Minibinder design against a DUF2703 domain-containing protein

The target is a DUF2703 domain-containing protein from a Candidatus Bathyarchaeota archaeon.

Target sequence: MKIKIELLHTKDCPYWKEALKTIIEIINEYKIDAELKAITIGGIRKAEKYSFPGSPTIRINGVDIDPKYKGGIGLGYRIYFYNGKPYGYPPRKMIITALKNLGAIP

Starting binder sequence: MDERVLRVLRGEEDLEAYVREIREIARELGLSESKTRVYVQLERVEVEQYREDGEEALESDFSEGPREILEEAVRELQ

Here is the predicted structure of the unmutated complex.
């Protein structure tokens, strides 16, 4: 079971390396067979091409990890809500939940 | 930016040789095997990202060499 994980981020995003590190730690901890790529969204044309709603964005097999995802296109920062609290990056548990929903983690 | 790092980013120098150097530095600094694997994987993803995205990639993320990055990781463990 090979899954594809993409991290999309703007040049000035302050959280993308920590997000990438978190994804890698989860992959290693759960021994997930994943292909991981980071993609720089340098301008509005690329944001449109990738349907990028804001930084950072994580997709697993092309599907946004946030079940409350509403779409949109922009070069701004994205706010994630998890258990009623706001985050400027996807919380670790949100990533794990998305992987469980795909059957990559039991 | 380190000139050798620039050659790796441009595909002019062998990525696997660079990865071996990262592992050697991690060993010298006493970084655990699991932590070393994370940083090796980080570097691989970032090099591939730069090679695919070119000048769009944020060059400041490569302003420090691998030794400086790993030394900071060790300090965070303190």
């Amino acid at each position: 079971m090979k899954i594809k994980i993409e991290l999309l981020h703007t040049k000035d995003c302050p959280y993308w390396k920590e997000a990438l590190k978190t994804i890698i730690e989860i992959i290693n901890e759960y021994k997930i067979d994943a292909e991981l790529k980071a993609i720089t969204i340098g301008g509005i044309r690329k944001a449109e091409k990738y349907s990028f709603p804001g930084s950072p964005t994580i997709r697993i097999n092309g599907v946004d990890i946030d079940p409350k995802y509403k779409g949109g296109i922009g070069l701004g920062y994205r706010i994630y809500f998890y258990n009623g609290k706001p985050y400027g990056y996807p919380p670790r548990k949100m990533i794990i939940t998305a992987l469980k929903n795909l059957g990559a983690i039991p | 930016m380190d000139e050798r790092v620039l050659r790796v980013l441009r595909g002019e120098e062998d990525l696997e040789a660079y990865v071996r150097e990262i592992r050697e530095i991690a060993r010298e600094l006493g970084l655990s095997e699991s932590k070393t694997r994370v940083y090796v994987q980080l570097e691989r993803v970032e090099v591939e990202q730069y090679r695919e995205d070119g000048e769009e990639a944020l060059e400041s993320d490569f302003s420090e060499g691998p030794r400086e990055i790993l030394e900071e990781a060790v300090r965070e463990l303190q």

No experiments stand behind these structures or binding outcomes; all are computed predictions.

Variant 1. The mutation is E to M at position 46, in the binder's third helix, where the glutamate rests against target W16 and forms a salt bridge with target K17. This variant is predicted to bind the target better than the starting design. The methionine gives up the salt bridge and lies against both W16 and K17, while binder L42 loses touch with target K21. A flexible, nonpolar side chain probably suits the tryptophan ring and the hydrocarbon stem of the lysine better than a carboxylate does. This design becomes the baseline.

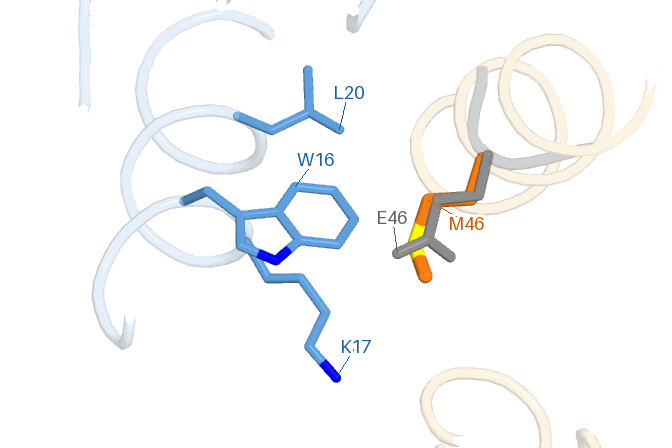
E to M at binder position 46 beside target W16, K17 and L20, with the old side chain in gray, the new one in orange and target residues in blue. Each close-up shows one of several predicted models, with close polar atoms joined by dashes; only those that persist from model to model count as bonds in the text.

Variant 2. The mutations are E to R at position 55, in a binder loop, and E to Q at position 76, in helix 5. The two glutamates only graze target K11 and K21, respectively. Predicted binding is on par with that of the baseline. R55 still just brushes K11, and Q76 makes no lasting contact. Both sites seem too peripheral in this design for their charge to matter much. Neither mutation is kept.

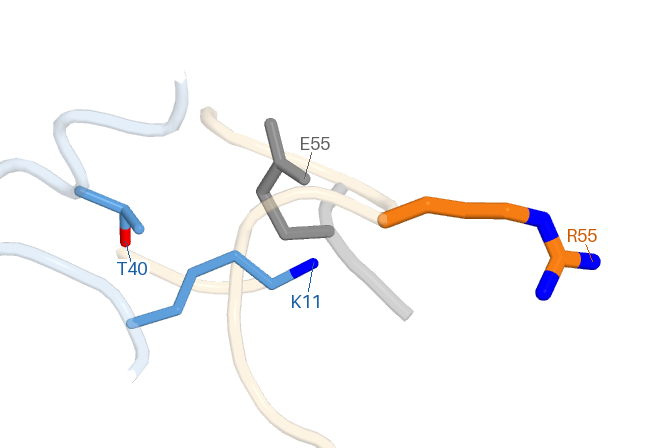
E to R at binder position 55, with target K11 and T40.

Variant 3. Helix 3 takes L to F at position 42 and Q to L at position 49. The leucine sits against target L20 and I24; the glutamine hydrogen-bonds to target H9 and T40 and touches W16 and A38. The pair is expected to weaken the complex. F42 extends its reach to target K17 and K21, while binder M46 loses K17. L49 lies against target H9, W16, A38 and I39 but cannot make the hydrogen bonds. The extra nonpolar contact may not repay those lost bonds, or the ring may crowd M46. The baseline stays.

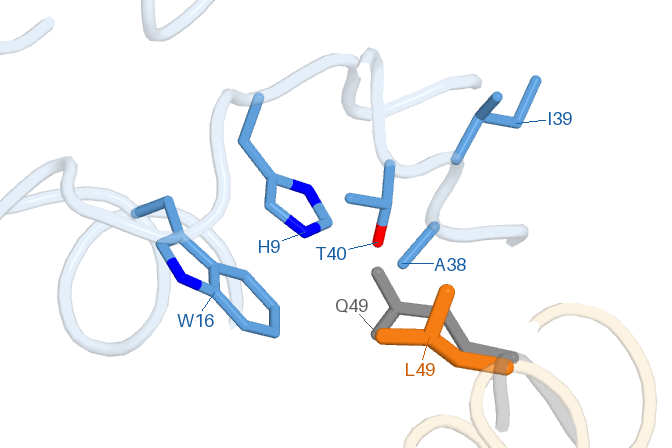
Q to L at binder position 49, with target H9, W16, A38, I39 and T40.

Variant 4. The mutations are V to F at position 38, in helix 3, and D to E at position 61, in helix 4. The valine contacts target I24 and E25, and the aspartate rests on target K17 and pairs with its charge. With these changes, the modelled interface becomes much stronger. F38 covers K21 as well as I24 and E25, and E61 keeps the salt bridge while settling against target W16. Binder L42, E55 and L58 pick up target K21, K11 and W16, respectively, though binder Q49 leaves W16. The ring plausibly covers more of the target helix, and the longer acid may reach its partner more comfortably, but their shares cannot be separated. Both mutations enter the baseline.

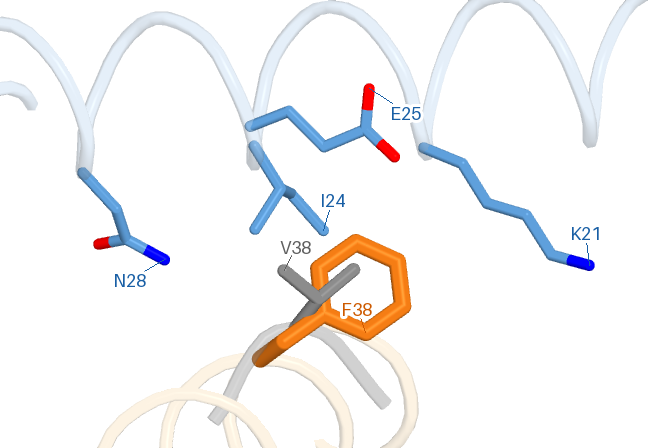
V to F at binder position 38, with target K21, I24, E25 and N28.

Variant 5. The mutation is M to F at position 46, where the methionine lies against target W16 and K17. This variant is predicted to bind far worse than the baseline. F46 keeps W16 but trades K17 for L20. Binder E61 loses W16, and binder E55 loses target K11 and T40, although its neighbor E56 gains T40. A rigid ring probably cannot follow the surface as methionine does, and so shifts nearby contacts. M46 is retained.

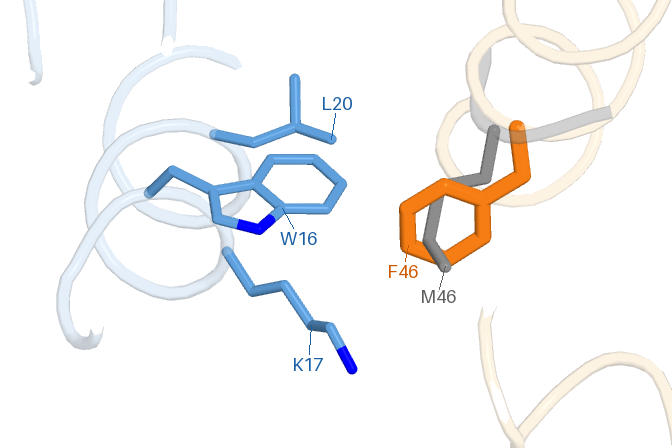
M to F at binder position 46, with target W16, K17 and L20.

Variant 6. This variant combines F to M at position 38 with E to M at position 55. The phenylalanine spans target K21, I24 and E25, and the loop glutamate touches target K11 and T40. Computed binding is much weaker than the baseline's. M38 reaches only I24, whereas M55 keeps both of the glutamate's contacts. Reduced coverage at 38 is the visible loss, though removing a negative charge near K11 could also contribute. The baseline is unchanged.

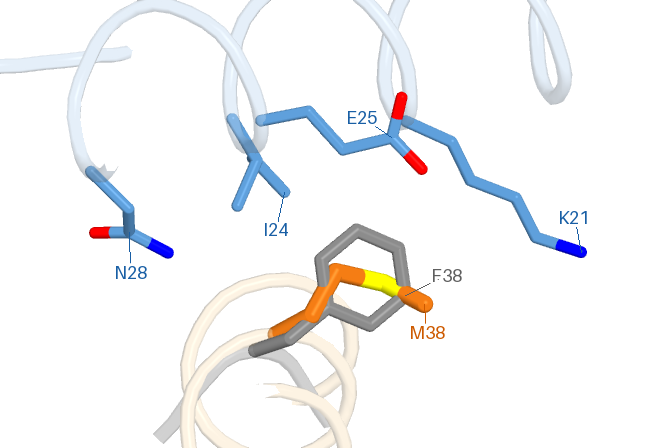
F to M at binder position 38, with target K21, I24, E25 and N28.

Variant 7. The mutations are D to E at position 53, in helix 3, and L to E at position 77, in helix 5. The aspartate rests on target T40, hydrogen-bonds to its side chain and backbone, and forms a salt bridge with target K46. The leucine has no consistent contact with the target. Together, the mutations are expected to strengthen the complex. E53 preserves all of the aspartate's interactions and adds contact with target I39, while binder E55 leaves T40 and gains a salt bridge to target K11. E77 stays clear of the target. The extra methylene at 53 is the likelier cause, since it lets the acid lie further along the target strand, but it is not tested alone. Both mutations are carried forward.

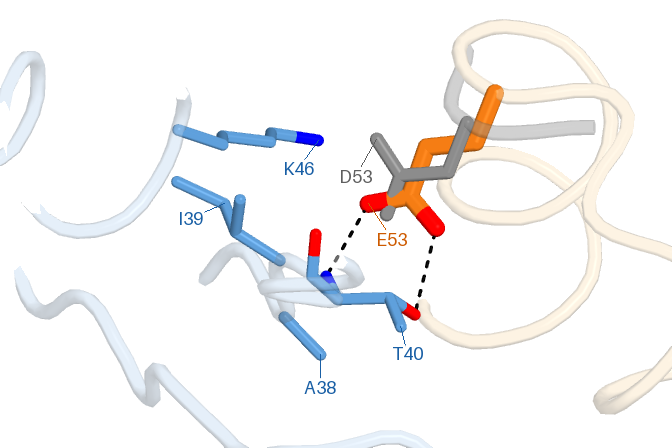
D to E at binder position 53, with target A38, I39, T40 and K46.

Variant 8. Helix 3 takes R to K at position 37 and E to Q at position 53. The arginine skims target N28, and the glutamate engages target I39, T40 and K46. In the prediction, the interface becomes weaker. The new lysine settles against N28. Q53 keeps I39 and T40 and adds a hydrogen bond to the backbone of target A38, but the salt bridge to K46 is gone. Elsewhere, binder E52 pairs with target K37, while binder M46 loses target W16 and binder E55 no longer rests against target K11. Since glutamine is nearly the same shape as glutamate, the result suggests that charge matters at 53. Neither mutation is adopted.

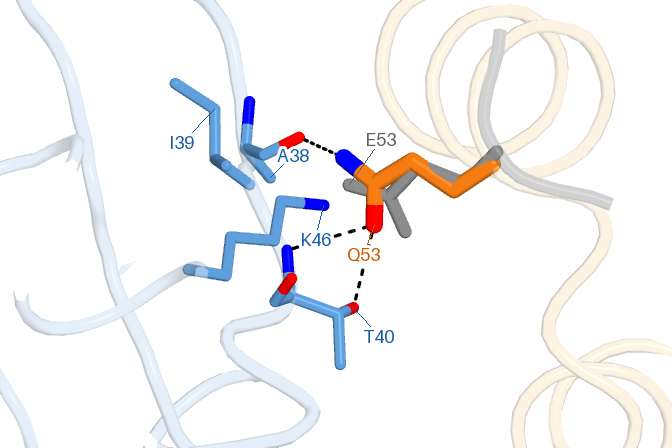
E to Q at binder position 53, with target A38, I39, T40 and K46.

Variant 9. The mutation is V to L at position 45, in helix 3, where the valine nestles among target L20, L36 and K37. The leucine variant is predicted to bind far worse, and no reliable bound arrangement emerges. There are therefore no new contacts to read. A reasonable inference is that valine already fills this spot between a target helix and strand, and that a longer side chain holds the surfaces apart. V45 stays.

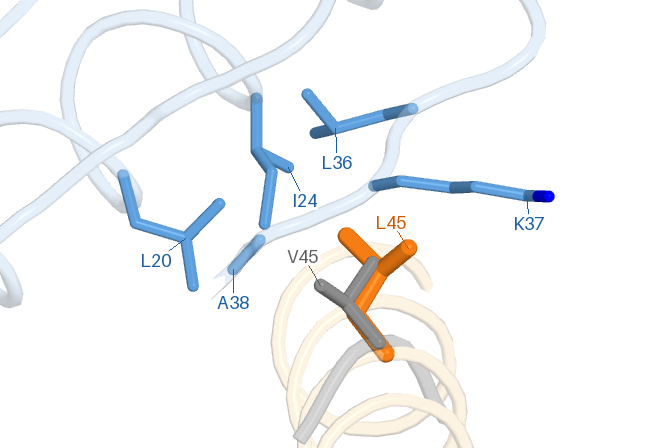
V to L at binder position 45, laid onto the baseline's pose, with target L20, I24, L36, K37 and A38.

Variant 10. The mutations are R to S at position 37 and E to V at position 61. The arginine is at the fringe of target N28, while the glutamate leans on target W16 and forms a salt bridge with K17. Predicted binding falls far below that of the baseline. S37 remains marginal, and V61 has no stable contact with the target. Binder E55 also loses target K11, and binder L42 loses K21. New contacts from binder S60 to target W16 and from binder E56 to target T40 and G42 apparently do not compensate. The likely cost is at 61, where valine offers neither the reach nor the charge to engage K17. The baseline stands.

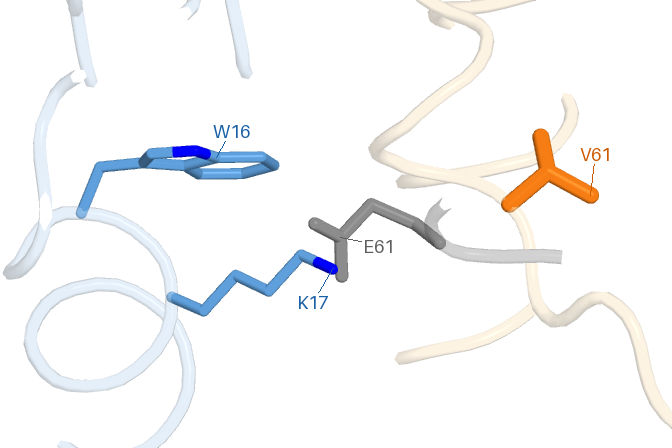
E to V at binder position 61, with target W16 and K17.

Variant 11. The mutation is M to W at position 46, replacing the methionine that bridges target W16 and K17. This change is expected to weaken the complex greatly. The new tryptophan touches only target L20. Binder E61 gains some contact with K17, but binder E55 and A57 both lose target K11. As with phenylalanine, the ring ends up at L20 and the loop's contact with K11 suffers, suggesting that this site needs flexibility more than bulk. The methionine remains.

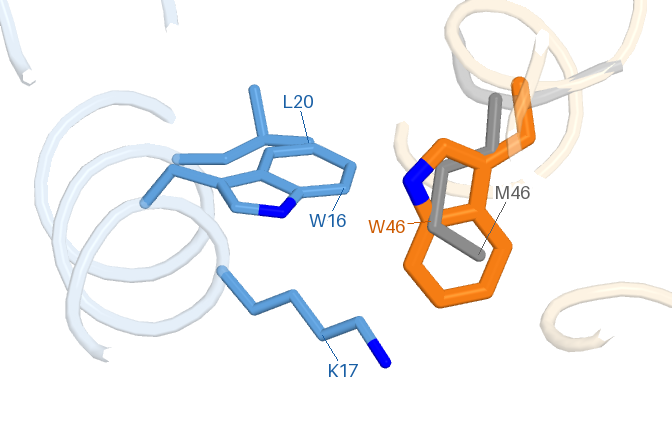
M to W at binder position 46, with target W16, K17 and L20.

Variant 12. This variant pairs F to L at position 38 with E to Q at position 55. The phenylalanine covers target K21, I24 and E25, and the glutamate lies against target K11 in a salt bridge. The modelled interface becomes weaker. L38 touches the same three residues, but Q55 hardly reaches K11, and binder A57 loses that lysine too. Binder Y39 gains a hydrogen bond to target K21, and binder E56 meets target T40. The lost salt bridge, leucine's smaller surface, or both could account for the decline. Neither mutation is kept.

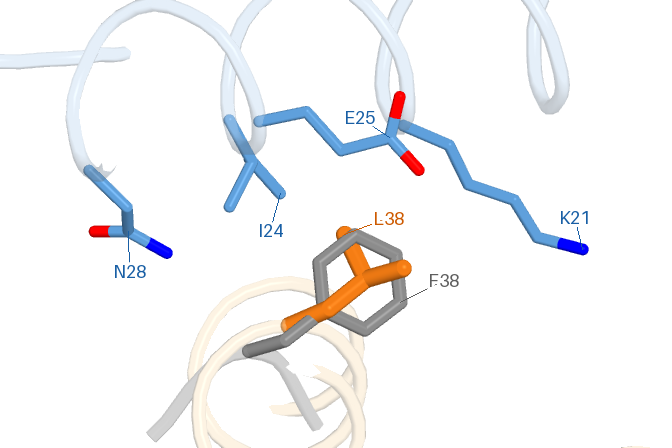
F to L at binder position 38, with target K21, I24, E25 and N28.

Variant 13. The mutation is F to Y at position 38, adding a hydroxyl to the ring that lies over target K21, I24 and E25. The tyrosine variant is predicted to bind much worse. Y38 holds K21 and I24 but loses E25. Binder L42 also loses K21, and binder M46 loses target K17, which binder E61 now leans on. The hydroxyl may be hard to accommodate without displacing the ring, although these modest contact changes do not fully explain so large a drop. F38 is retained.

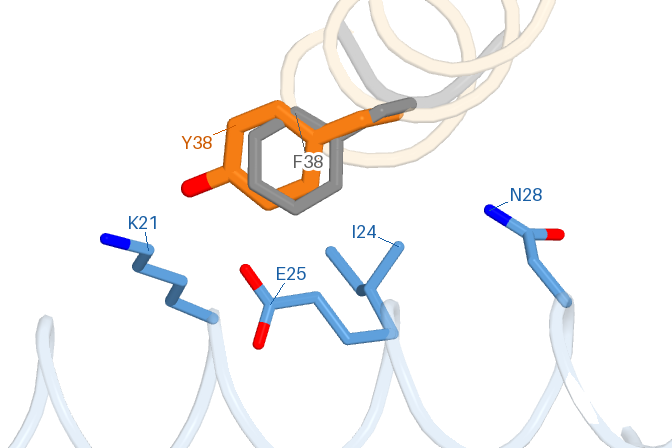
F to Y at binder position 38, with target K21, I24, E25 and N28.

Variant 14. Helix 3 takes E to I at position 52 and E to Y at position 53. E52 has no persistent target contact, whereas E53 touches target I39, hydrogen-bonds to T40 and pairs with K46. Computed binding is far weaker than the baseline's, and the binder cannot be placed on the target with confidence. A bulky, uncharged ring at 53 would forfeit the salt bridge and probably disturb the hydrogen bonds, though the isoleucine may share responsibility. The baseline does not change.

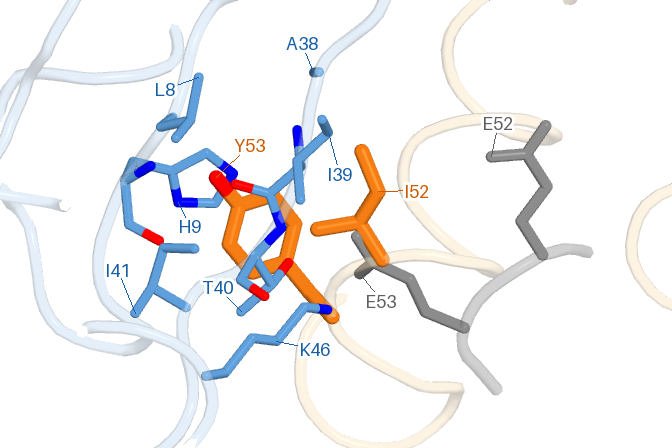
E to Y at binder position 53 and E to I at position 52, laid onto the baseline's pose, with target residues including I39, T40 and K46.

Variant 15. The mutations are E to L at position 53 and E to I at position 55. These glutamates form salt bridges with target K46 and K11, respectively, and E53 also bonds to target T40. The pair is expected to weaken the complex severely, and the model yields no dependable binding position. Neither replacement side chain can form a hydrogen bond or balance a lysine's charge, so this polar part of the target is probably left without partners. Both glutamates stay.

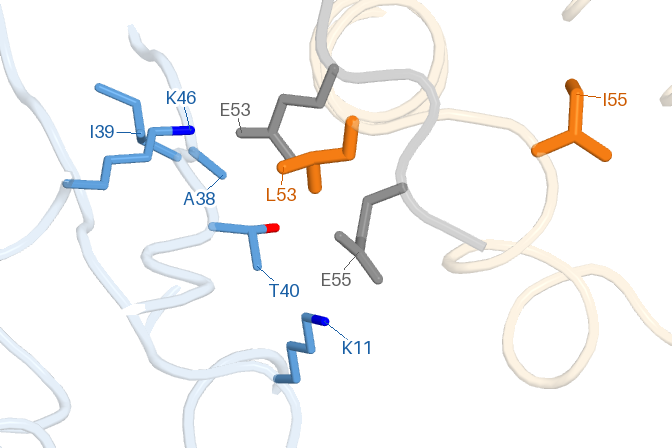
E to L at binder position 53 and E to I at position 55, laid onto the baseline's pose, with target K11, A38, I39, T40 and K46.

Variant 16. The mutations are F to V at position 38 and Q to Y at position 49. The phenylalanine rests across target K21, I24 and E25, while the glutamine touches target A38 and hydrogen-bonds to H9 and T40. The predicted interface becomes far weaker, with no trustworthy docked structure. The earliest designs have valine at 38 and still dock, which points toward the tyrosine being too large for the glutamine's site, though the two effects are not separated. The mutations are dropped.

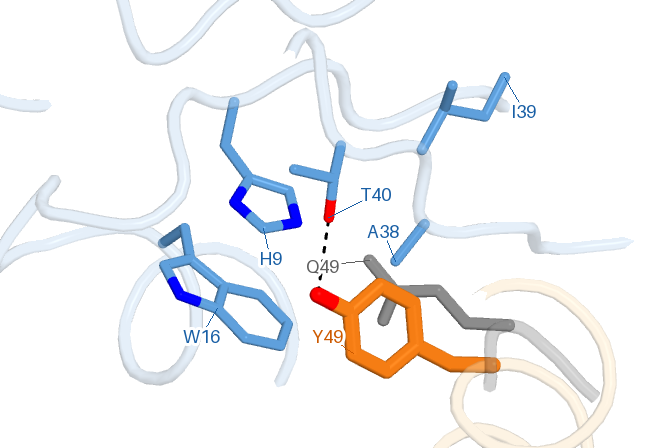
Q to Y at binder position 49, with target H9, W16, A38, I39 and T40.

The best design overall is variant 7, which has a confidently modelled interface and is predicted to bind far better than the start. It carries V to F at position 38, E to M at 46, D to E at 53 and 61, and L to E at 77.

Final binder sequence: MDERVLRVLRGEEDLEAYVREIREIARELGLSESKTRFYVQLERVMVEQYREEGEEALESEFSEGPREILEEAVREEQ

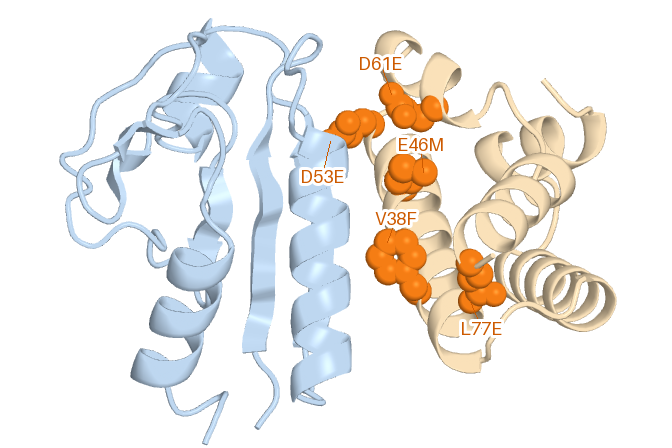
The final complex, with the target in pale blue, the binder in pale orange and the side chains that differ from the start as orange spheres.

The predictions favor a binder whose third helix presents a closely fitted nonpolar face, followed by polar and acidic groups. That face uses phenylalanine at 38 over target K21, I24 and E25, leucine at 42 against L20, K21 and I24, a small valine at 45 by L20 and L36, and a flexible methionine at 46 on W16 and K17. Binder Q41, never varied, hydrogen-bonds to target N28, and binder Q49 bonds to target H9 and T40. Glutamates at 53, 55 and 61 meet target K46, K11 and K17, with E53 also bonding to the side chain and backbone of T40.

The clearest things to avoid, each predicted to be costly on its own, are tyrosine at 38, leucine at 45, and phenylalanine or tryptophan at 46. Paired mutations also argue, less directly, against shrinking F38, replacing Q49 with a bulky or nonpolar residue, and removing the negative charge at 53 or 61, or at 55 once its salt bridge has formed.